The target is a cupin type-2 domain-containing protein from an unclassified Candidatus Bathyarchaeota organism, and the sequence may represent just one of its domains.

Target sequence: MEIIEYLDQPKFEFVSDVLGRVLINGKNMTFFIVEIPFGKNVPLHSHPHEQMGICLAGEAEFSNGIEKKIVRKGMVYRFEPNEKHEVRTINTDSSIFLDVFSPPRSEYIAMQKRFESVNH

Starting nanobody (VHH) sequence: QVQLVESGGGLVQVGGSLRLSCVVSGSDFEGYLVGWYRQAPGKRREMVADINPFGITYYAGSVKGRFTISRDNAKKTSYLQMNNVKPEDTGVYYCRLGQGKSYWGQGTQVTVSS

Predicted complex (target, then binder):
């Protein structure tokens, strides 16, 4: 059993002005927190991992390059493997998302270990 | 202290190629996000490309498929390979290092001519 406080996990900048926290890396999935300040975005990108998530705070415009939708606190979303997506915070000082990837993102495991060794 | 020095700017014909370099000193470099921004006259400075410590890249939509960001941690250098350039790519290109705060270079001018 693994239990953590997400606010205790180290933040790092993984895209300009966008902060991430690696939470838990399991056998089949990775939990990751993203914080996007007002007017900032995670640019349109894709990855082979299926991604599901929930907006924990704030409001953002989600786009897959074809359509755009507003996602607010409490809304849940899914991106298919290799589906393009972009997220931009609007109307709020920041937005916060819990993202879950399957299979696990090995680069986030390495990032968490690196940050832990620097801060010991 | 952290210093960033861009180079490789200049005049390039539409459809041509150019490679920008950013040398970073005073930093571990390899542990931090490095990126390229650009600013055209009368416009805001905009993100062009980012590359994180593990080589994951992000691109502005306007340059995706044409520009490639890379990094050489041994040389503490980031590169921006600009291919198939367009008139709208004209501007001053800035290197950014995200190490607690933003550190910026002085910029290098890129001018795309027909």
């Amino acid at each position: 059993m693994e239990i953590i406080e997400y606010l205790d996990q180290p933040k790092f900048e993984f895209v300009s002005d966008v902060l991430g926290r690696v939470l838990i890396n399991g056998k089949n999935m990775t939990f990751f927190i993203v914080e996007i300040p007002f007017g900032k975005n995670v640019p349109l990108h894709s990855h082979p991992h299926e991604q599901m998530g929930i907006c924990l705070a704030g409001e953002a415009e989600f786009s897959n390059g074809i359509e755009k939708k507003i996602v607010r606190k409490g809304m849940v979303y899914r991106f298919e493997p290799n589906e393009k997506h972009e997220v931009r915070t609007i109307n709020t000082d920041s937005s916060i998302f819990l993202d879950v990837f399957s299979p696990p993102r090995s680069e986030y495991i390495a990032m968490q270990k690196r940050f832990e060794s620097v801060n010991h | 202290q952290v210093q960033l020095v861009e180079s490789g700017g200049g005049l390039v014909q539409v459809g041509g190629s150019l490679r920008l370099s950013c040398v970073v000193s005073g930093s571990d470099f390899e542990g931090y996000l490095v990126g390229w921004y650009r600013q055209a006259p009368g416009k805001r400075r905009e993100m062009v490309a980012d590359i994180n410590p593990f080589g994951i890249t992000y691109y502005a939509g306007s340059v995706k498929g044409r520009f490639t960001i890379s990094r050489d941690n041994a040389k503490k250098t980031s590169y921006l390979q600009m291919n198939n350039v367009k008139p709208e790519d004209t501007g001053v290109y800035y290197c950014r290092l995200g190490q607690g705060k933003s550190y910026w270079g002085q910029g290098t001018q890129v001018t795309v001519s027909s």

The site centres on two features of the target. One is an edge running from Pro10 to Leu19, with a strand at Phe12, Glu13, Phe14 and Val15 and a loop at Ser16 and Asp17. The other is a helical stretch bearing Glu107, Tyr108, Met111, Arg114, Phe115 and Val118. Pro43 lies in a separate loop.

All structures and outcomes here are computed, and no affinity has been measured. Residues are numbered sequentially along each chain, without an antibody numbering scheme. Every substitution is in the binder, and each mutant is built on the current lead, the best design so far. The first lead is the starting nanobody, which the prediction cannot place reliably on the target.

## Gly31→Leu and Tyr59→Met

Should Gly31→Leu in CDR1 and Tyr59→Met in CDR2 be adopted, the target is predicted to be held about as tightly as before. Leu31 supplies a hydrophobic side chain where there was none and rests against the target's Arg114 and Phe115, while Met59 makes no lasting contact. The new packing brings no net gain in this pairing, and neither substitution is kept.

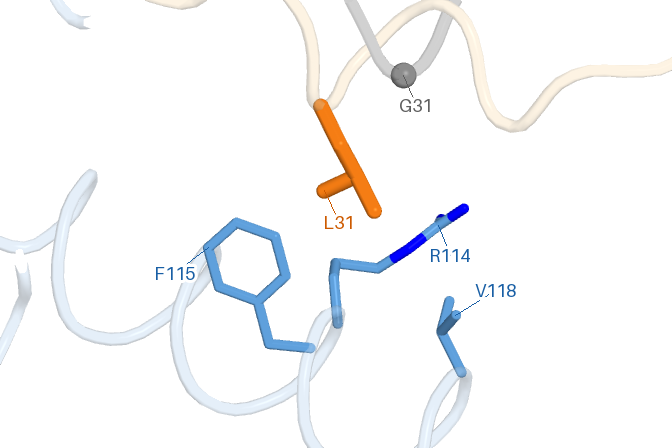
Gly31→Leu beside the target's Arg114, Phe115 and Val118, with the old side chain gray, the new one orange and target residues blue, as in all the close-ups. Each close-up shows one of several predicted models, with close polar atoms joined by dashes; the text follows the consensus of the predictions, so the two can differ.

## Leu33→Glu and Tyr59→Leu

In the mutant with Leu33→Glu in CDR1 and Tyr59→Leu in CDR2, predicted binding is weaker than in the current lead. One substitution trades a hydrophobic side chain for a charge, and the other removes an aromatic ring. Neither design has a dependable binding geometry, so contacts cannot say which change matters. Both are dropped.

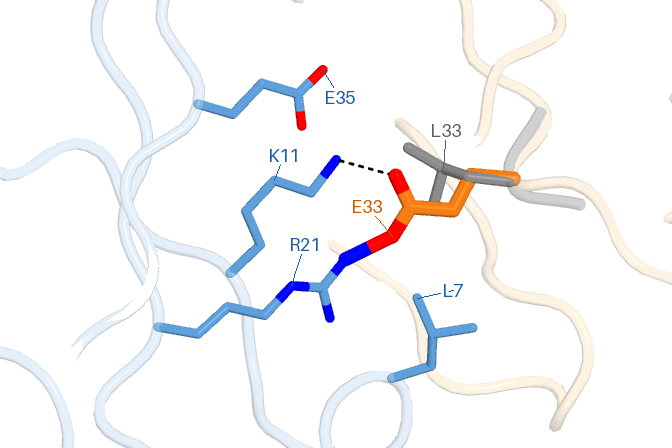
Leu33→Glu, with the old binder laid onto the new pose, and the target's Leu7, Lys11, Arg21 and Glu35.

## Gly98→Leu

Given Gly98→Leu in CDR3, the mutant is expected to fall short of the current lead. Its position on the target remains uncertain, leaving no contacts to compare. Glycine permits turns that other residues resist, so leucine may restrict the loop. Gly98 stays.

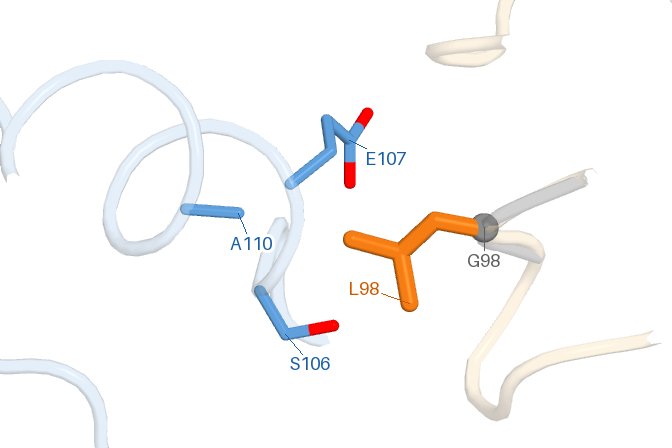
Gly98→Leu, with the old binder laid onto the new pose, and the target's Ser106, Glu107 and Ala110.

## Leu33→Phe

Should Leu33→Phe be adopted in CDR1, the predicted hold on the target weakens. The side chain stays hydrophobic but becomes larger and more rigid. Again there is no trustworthy complex to explain the result, and Leu33 is retained.

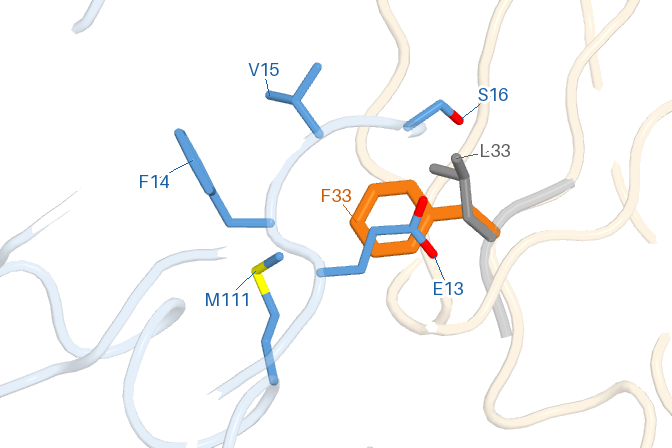
Leu33→Phe with the target's Glu13, Phe14, Val15, Ser16 and Met111.

## Gln99→Arg

In the Gln99→Arg mutant, predicted binding is far stronger than in the current lead, and a well-defined complex emerges. Arg99, in CDR3, hydrogen-bonds to the backbone of the target's Lys11 and lies against Phe12, while its own backbone hydrogen-bonds to Glu13.

Arginine reaches farther than glutamine and ends in a group rich in hydrogen-bond donors, which suits exposed backbone carbonyls. It plausibly fastens CDR3 to the start of the target's strand. This mutant becomes the lead.

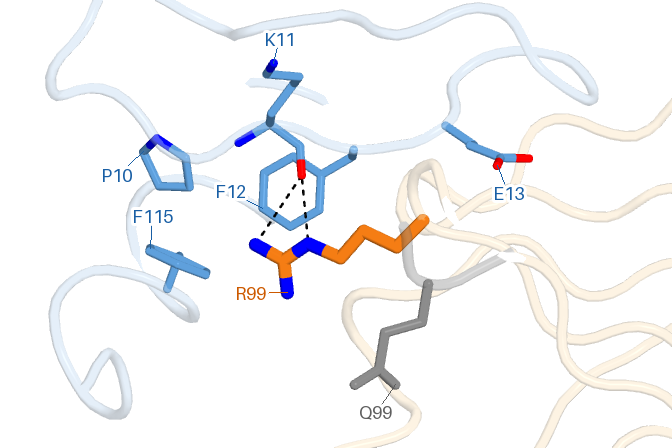
Gln99→Arg, with the old binder laid onto the new pose, and the target's Pro10, Lys11, Phe12, Glu13 and Phe115.

## Phe54→Asp

Given Phe54→Asp in CDR2, the mutant is expected to bind far more weakly than the current lead. Phe54 sits between strand and helix, touching the target's Phe12, Phe14, Glu107, Tyr108 and Met111. With aspartate there, the binder no longer docks convincingly. The likely cost is a negative charge placed in a largely hydrophobic pocket, next to the acidic Glu107. The substitution is discarded.

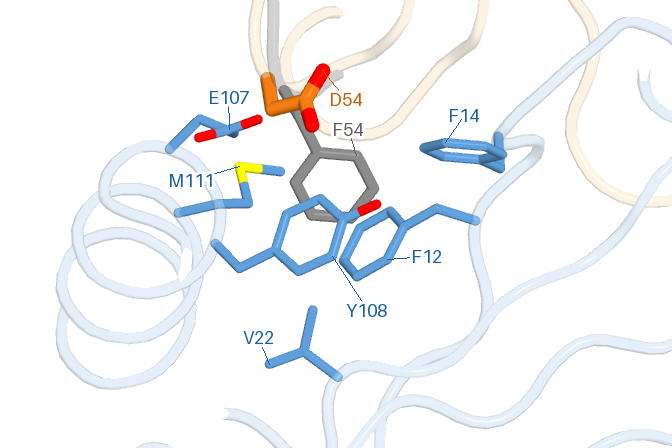
Phe54→Asp, laid onto the earlier design's pose, with the target's Phe12, Phe14, Glu107, Tyr108 and Met111.

## Asn52→Phe and Pro53→Phe

Should Asn52→Phe and Pro53→Phe be adopted in CDR2, the target is predicted to be held far more weakly. In the lead, Asn52 touches the target's Phe14 and hydrogen-bonds to its backbone, and Pro53 nestles against Phe12 and Met111. The mutant has no reliable placement. Adjacent aromatic rings may crowd this spot, or the loop may need the bend that Pro53 imposes. The two effects cannot be separated, and neither change is kept.

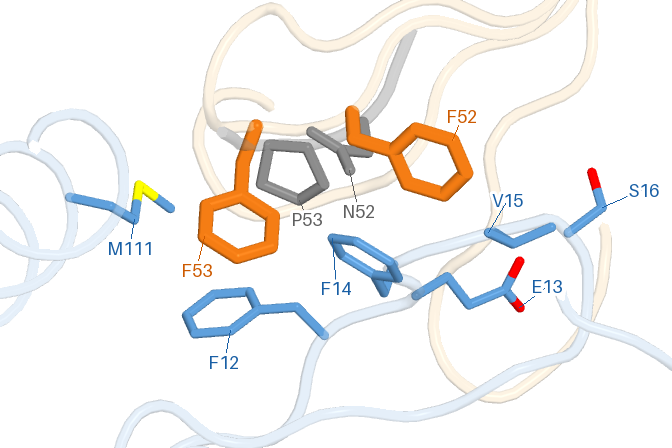
Asn52→Phe and Pro53→Phe, laid onto the earlier design's pose, with the target's Phe12 to Ser16 and Met111.

## Gly31→Ile

In the Gly31→Ile mutant, the modelled bond with the target is stronger than in the current lead. Gly31 only grazes the target's Phe12, whereas Ile31 packs against Met111 and Phe115 on the helix. The binder's Asp28 also reaches the target's Val118, although its Asp50 loses a hydrogen bond to Ser16.

Covering the helix's hydrophobic face probably outweighs that loss. Leucine at position 31 also reaches the helix without a net gain, but it comes with a second substitution and without Arg99, so the two cannot be compared directly. Ile31 is carried forward.

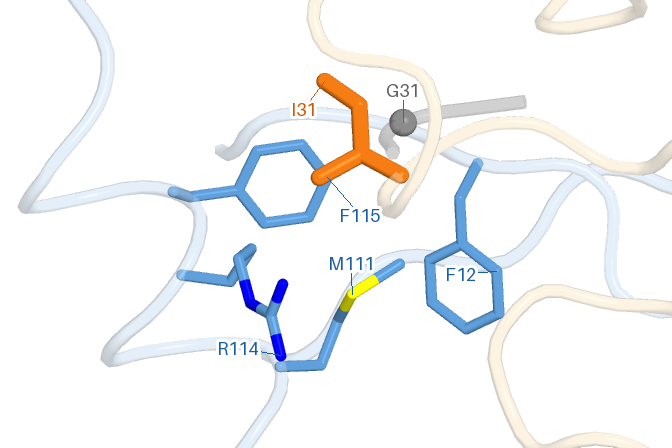
Gly31→Ile with the target's Phe12, Met111, Arg114 and Phe115.

## Asn52→Pro and Phe54→Ile

Given Asn52→Pro and Phe54→Ile in CDR2, the mutant is expected to surpass the current lead. Pro52 gives up the hydrogen bond to the backbone of the target's Phe14 and packs against that residue instead. Ile54 keeps Glu107 and Met111 and adds Arg114, but leaves Phe12, Phe14 and Tyr108. The binder's Tyr58 also slips off the target's Val15.

These contacts do not readily explain a gain. Consecutive prolines may stiffen the loop in a useful shape, though neither substitution can be credited alone. Evidently the pocket does not demand an aromatic ring. Both changes enter the lead.

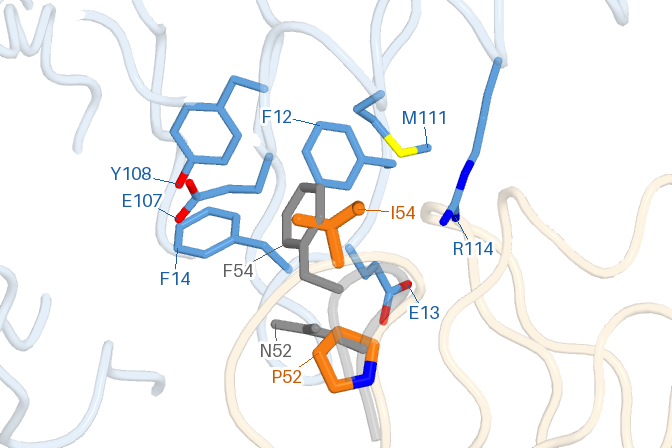
Asn52→Pro and Phe54→Ile with the target's Phe12, Glu13, Phe14, Glu107, Tyr108, Met111 and Arg114.

## Tyr58→Phe

Should Tyr58→Phe be adopted in CDR2, the predicted grip on the target loosens. Tyr58 leans on the target's Pro43. Phe58 keeps that contact and adds Val15, and the binder's Ile54 picks up Phe12. The extra packing does not account for a decline. The position may prefer a ring with a polar group, although no steady hydrogen bond from the tyrosine is seen. The lead is unchanged.

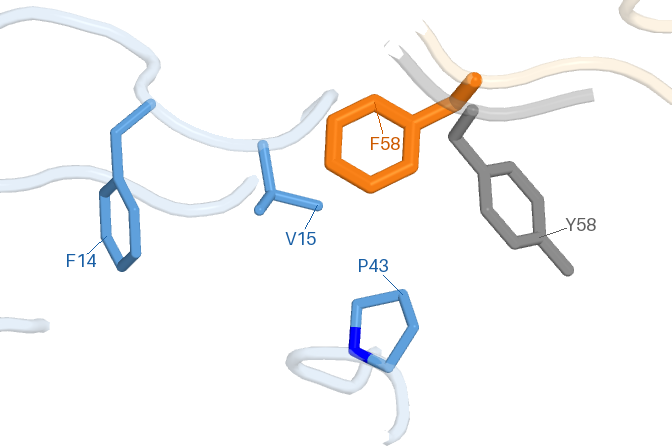
Tyr58→Phe with the target's Phe14, Val15 and Pro43.

## Arg99→Val and Gly100→Arg

In the mutant with Arg99→Val and Gly100→Arg in CDR3, predicted binding is far weaker than in the current lead. In the lead, Arg99 hydrogen-bonds to the backbone of the target's Lys11, and the backbones of both binder residues bond to Glu13. The mutant loses its defined position. Valine cannot offer a side-chain hydrogen bond, and replacing glycine may distort the turn. An arginine one place along does not rescue the pair, which is dropped.

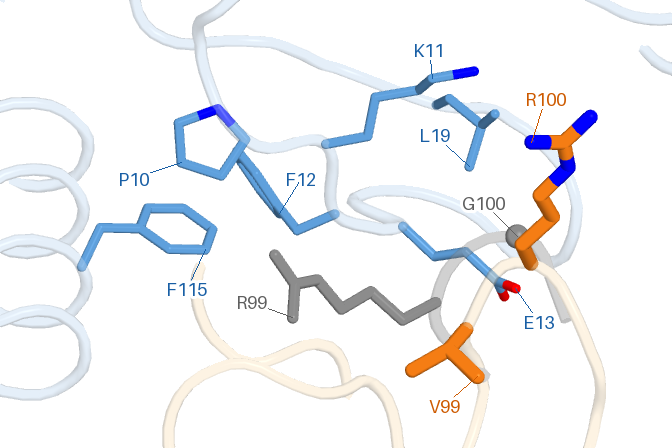
Arg99→Val and Gly100→Arg with the target's Pro10 to Glu13, Leu19 and Phe115.

## Ile56→Leu

Given Ile56→Leu in CDR2, the mutant is expected to roughly equal the current lead. Ile56 has no consistent partner, while Leu56 touches the target's His45, and the binder's Tyr58 regains Val15. These contacts lie toward the rim of the site and appear to add little. Ile56 remains.

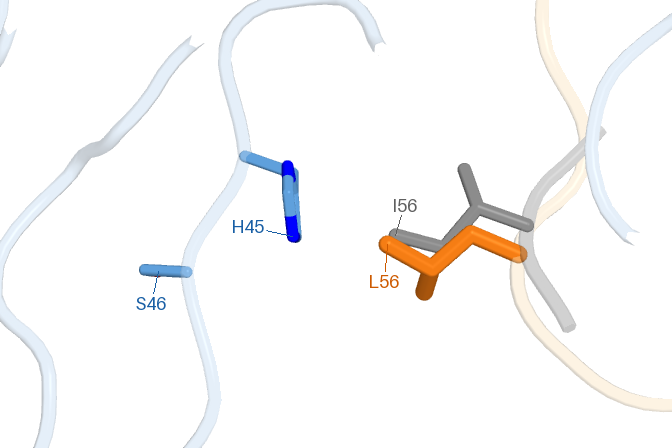
Ile56→Leu with the target's His45 and Ser46.

## Leu33→Phe and Tyr58→Phe

Should Leu33→Phe in CDR1 and Tyr58→Phe in CDR2 be adopted together, the target is predicted to be held far more weakly. In the lead, Leu33 fits against the target's Glu13, Val15 and Ser16, and Tyr58 against Pro43. The mutant finds no settled arrangement.

Each substitution is also unfavorable alone, though Leu33→Phe is tested singly only in the starting design. Since Phe58 by itself preserves the complex, a ring at position 33 crowding the strand is a plausible source of the further damage. Neither is kept.

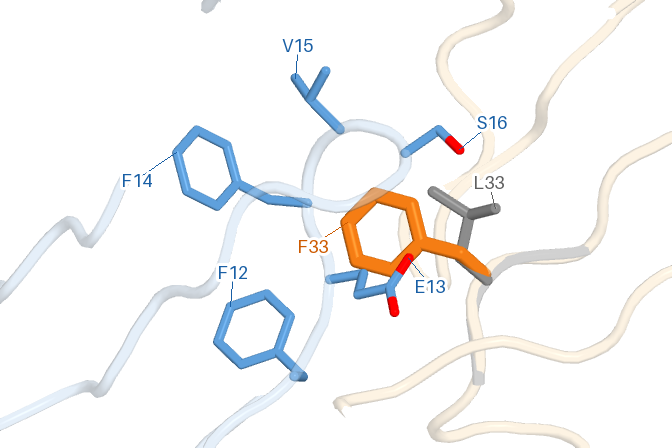
Leu33→Phe, laid onto the earlier design's pose, with the target's Phe12 to Ser16.

## Pro52→Gln and Arg99→Tyr

In the mutant with Pro52→Gln in CDR2 and Arg99→Tyr in CDR3, the computed bond with the target is far weaker than in the current lead, and the binder shifts. Where Pro52 simply packs against the target's Phe14, Gln52 hydrogen-bonds to that residue's backbone and to Arg105 and Tyr108. Tyr99 moves onto Phe115, abandoning the bonds to Lys11 and Glu13.

The binder's Tyr32, Leu33 and Asp50 gain contacts with the target's Arg114, Phe14 and Val15, respectively. Meanwhile its Asp28 leaves Val118, Ile31 leaves Met111, and Glu30 loses a backbone hydrogen bond to Arg114. The new contacts seem a poor exchange for the CDR3 anchor and the helix packing, though the loss cannot be assigned to one substitution. Both are dropped.

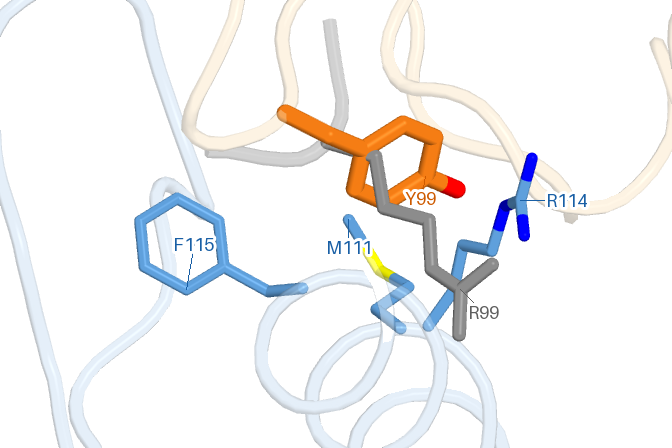
Arg99→Tyr, with the old binder laid onto the new pose, and the target's Met111, Arg114 and Phe115.

## Asp28→Ile

Given Asp28→Ile in CDR1, the mutant is expected to fall far short of the current lead. Asp28 touches the target's Val118, which might seem a natural partner for isoleucine, yet the mutant cannot be placed with confidence. That contact does not explain so large a loss. Aspartate often stabilizes turns and may help shape CDR1. Asp28 stays.

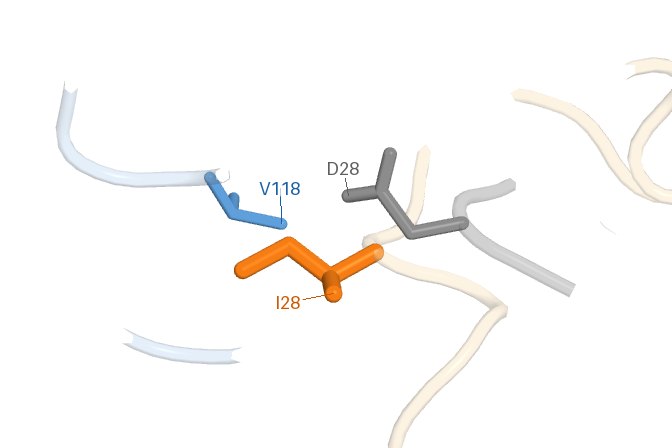
Asp28→Ile with the target's Val118.

## Ile54→Val and Tyr58→His

Should Ile54→Val and Tyr58→His be adopted in CDR2, the target is predicted to be held more tightly. Val54 keeps the target's Glu107 and Met111, gives up Arg114, and gains Phe12 and Tyr108. His58 rests on Val15 instead of Pro43. The binder's Asp50 now hydrogen-bonds to both the side chain and the backbone of the target's Ser16.

The smaller side chains may let CDR2 settle closer to the strand, and histidine retains the polar character that phenylalanine lacks at position 58. The gain belongs to the pair, and both are carried forward.

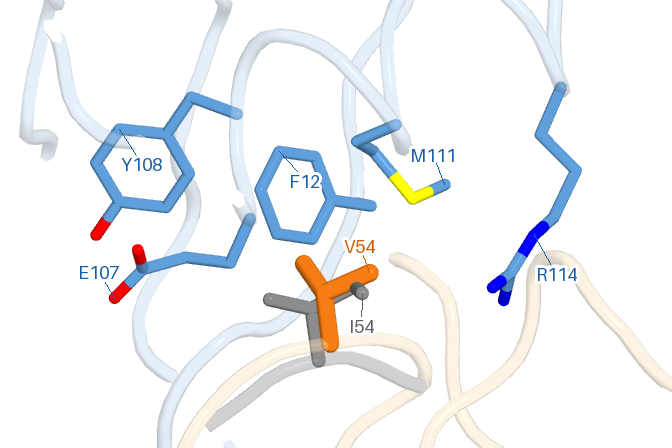
Ile54→Val with the target's Phe12, Glu107, Tyr108, Met111 and Arg114.

## Gly98→Phe

In the Gly98→Phe mutant, predicted binding is far weaker than in the current lead. Gly98, in CDR3, only brushes the target's Glu13, and with phenylalanine the complex becomes uncertain. Together with the leucine result, this suggests that the position lacks room for a large side chain or needs glycine's flexibility to present Arg99 and Gly100. Gly98 is retained.

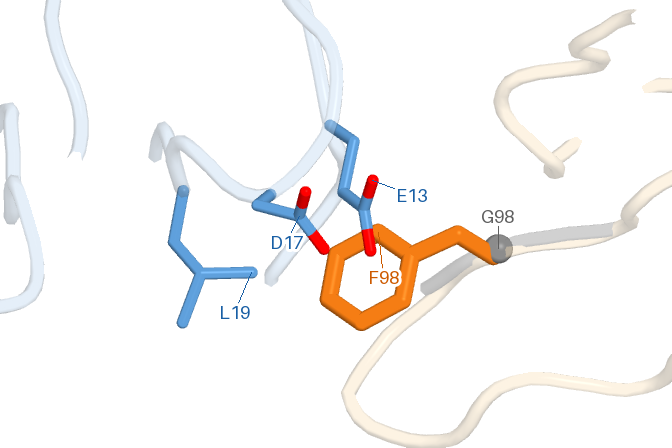
Gly98→Phe, laid onto the earlier design's pose, with the target's Glu13, Asp17 and Leu19.

## What the predictions favor

The best design carries Gly31→Ile, Asn52→Pro, Phe54→Val, Tyr58→His and Gln99→Arg relative to the start. It is predicted to bind far better than the starting nanobody, with a confidently modelled interface.

Final nanobody sequence: QVQLVESGGGLVQVGGSLRLSCVVSGSDFEIYLVGWYRQAPGKRREMVADIPPVGITHYAGSVKGRFTISRDNAKKTSYLQMNNVKPEDTGVYYCRLGRGKSYWGQGTQVTVSS

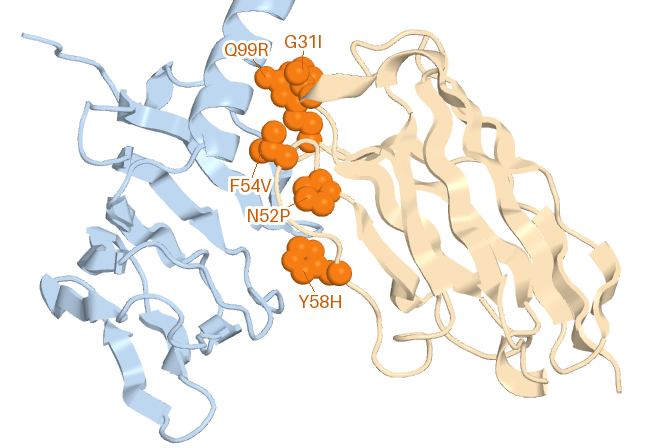
The whole final complex, with the target pale blue, the binder pale orange and the side chains that differ from the start as orange spheres.

Along the target's strand, the predictions favor a polar anchor. Arginine at binder position 99, the only single substitution to bring a large gain, bonds to the Lys11 backbone, and the backbones of Arg99 and Gly100 bond to Glu13. The binder's Arg96, never varied, forms salt bridges with Glu13 and Asp17, and its Asp50 bonds to Ser16.

Elsewhere they favor modestly sized hydrophobic side chains. The binder's Ile31 covers Met111, Arg114, Phe115 and Val118 on the helix, supported by Asp28 and Glu30, and its Leu33 lies against Glu13, Val15 and Ser16. In CDR2, Pro52 and Pro53 meet the target's Phe14 and Phe12, Val54 occupies the pocket between strand and helix, and the polar ring of His58 rests on Val15.

The predictions disfavor a negative charge at binder position 54, large side chains at 98, phenylalanine at 33, at 58 or at 52 and 53 together, isoleucine at 28, and the tested pairs that remove Arg99. Extra contacts alone are a poor guide here, and the favored designs keep the strand anchor and the helix packing in place together.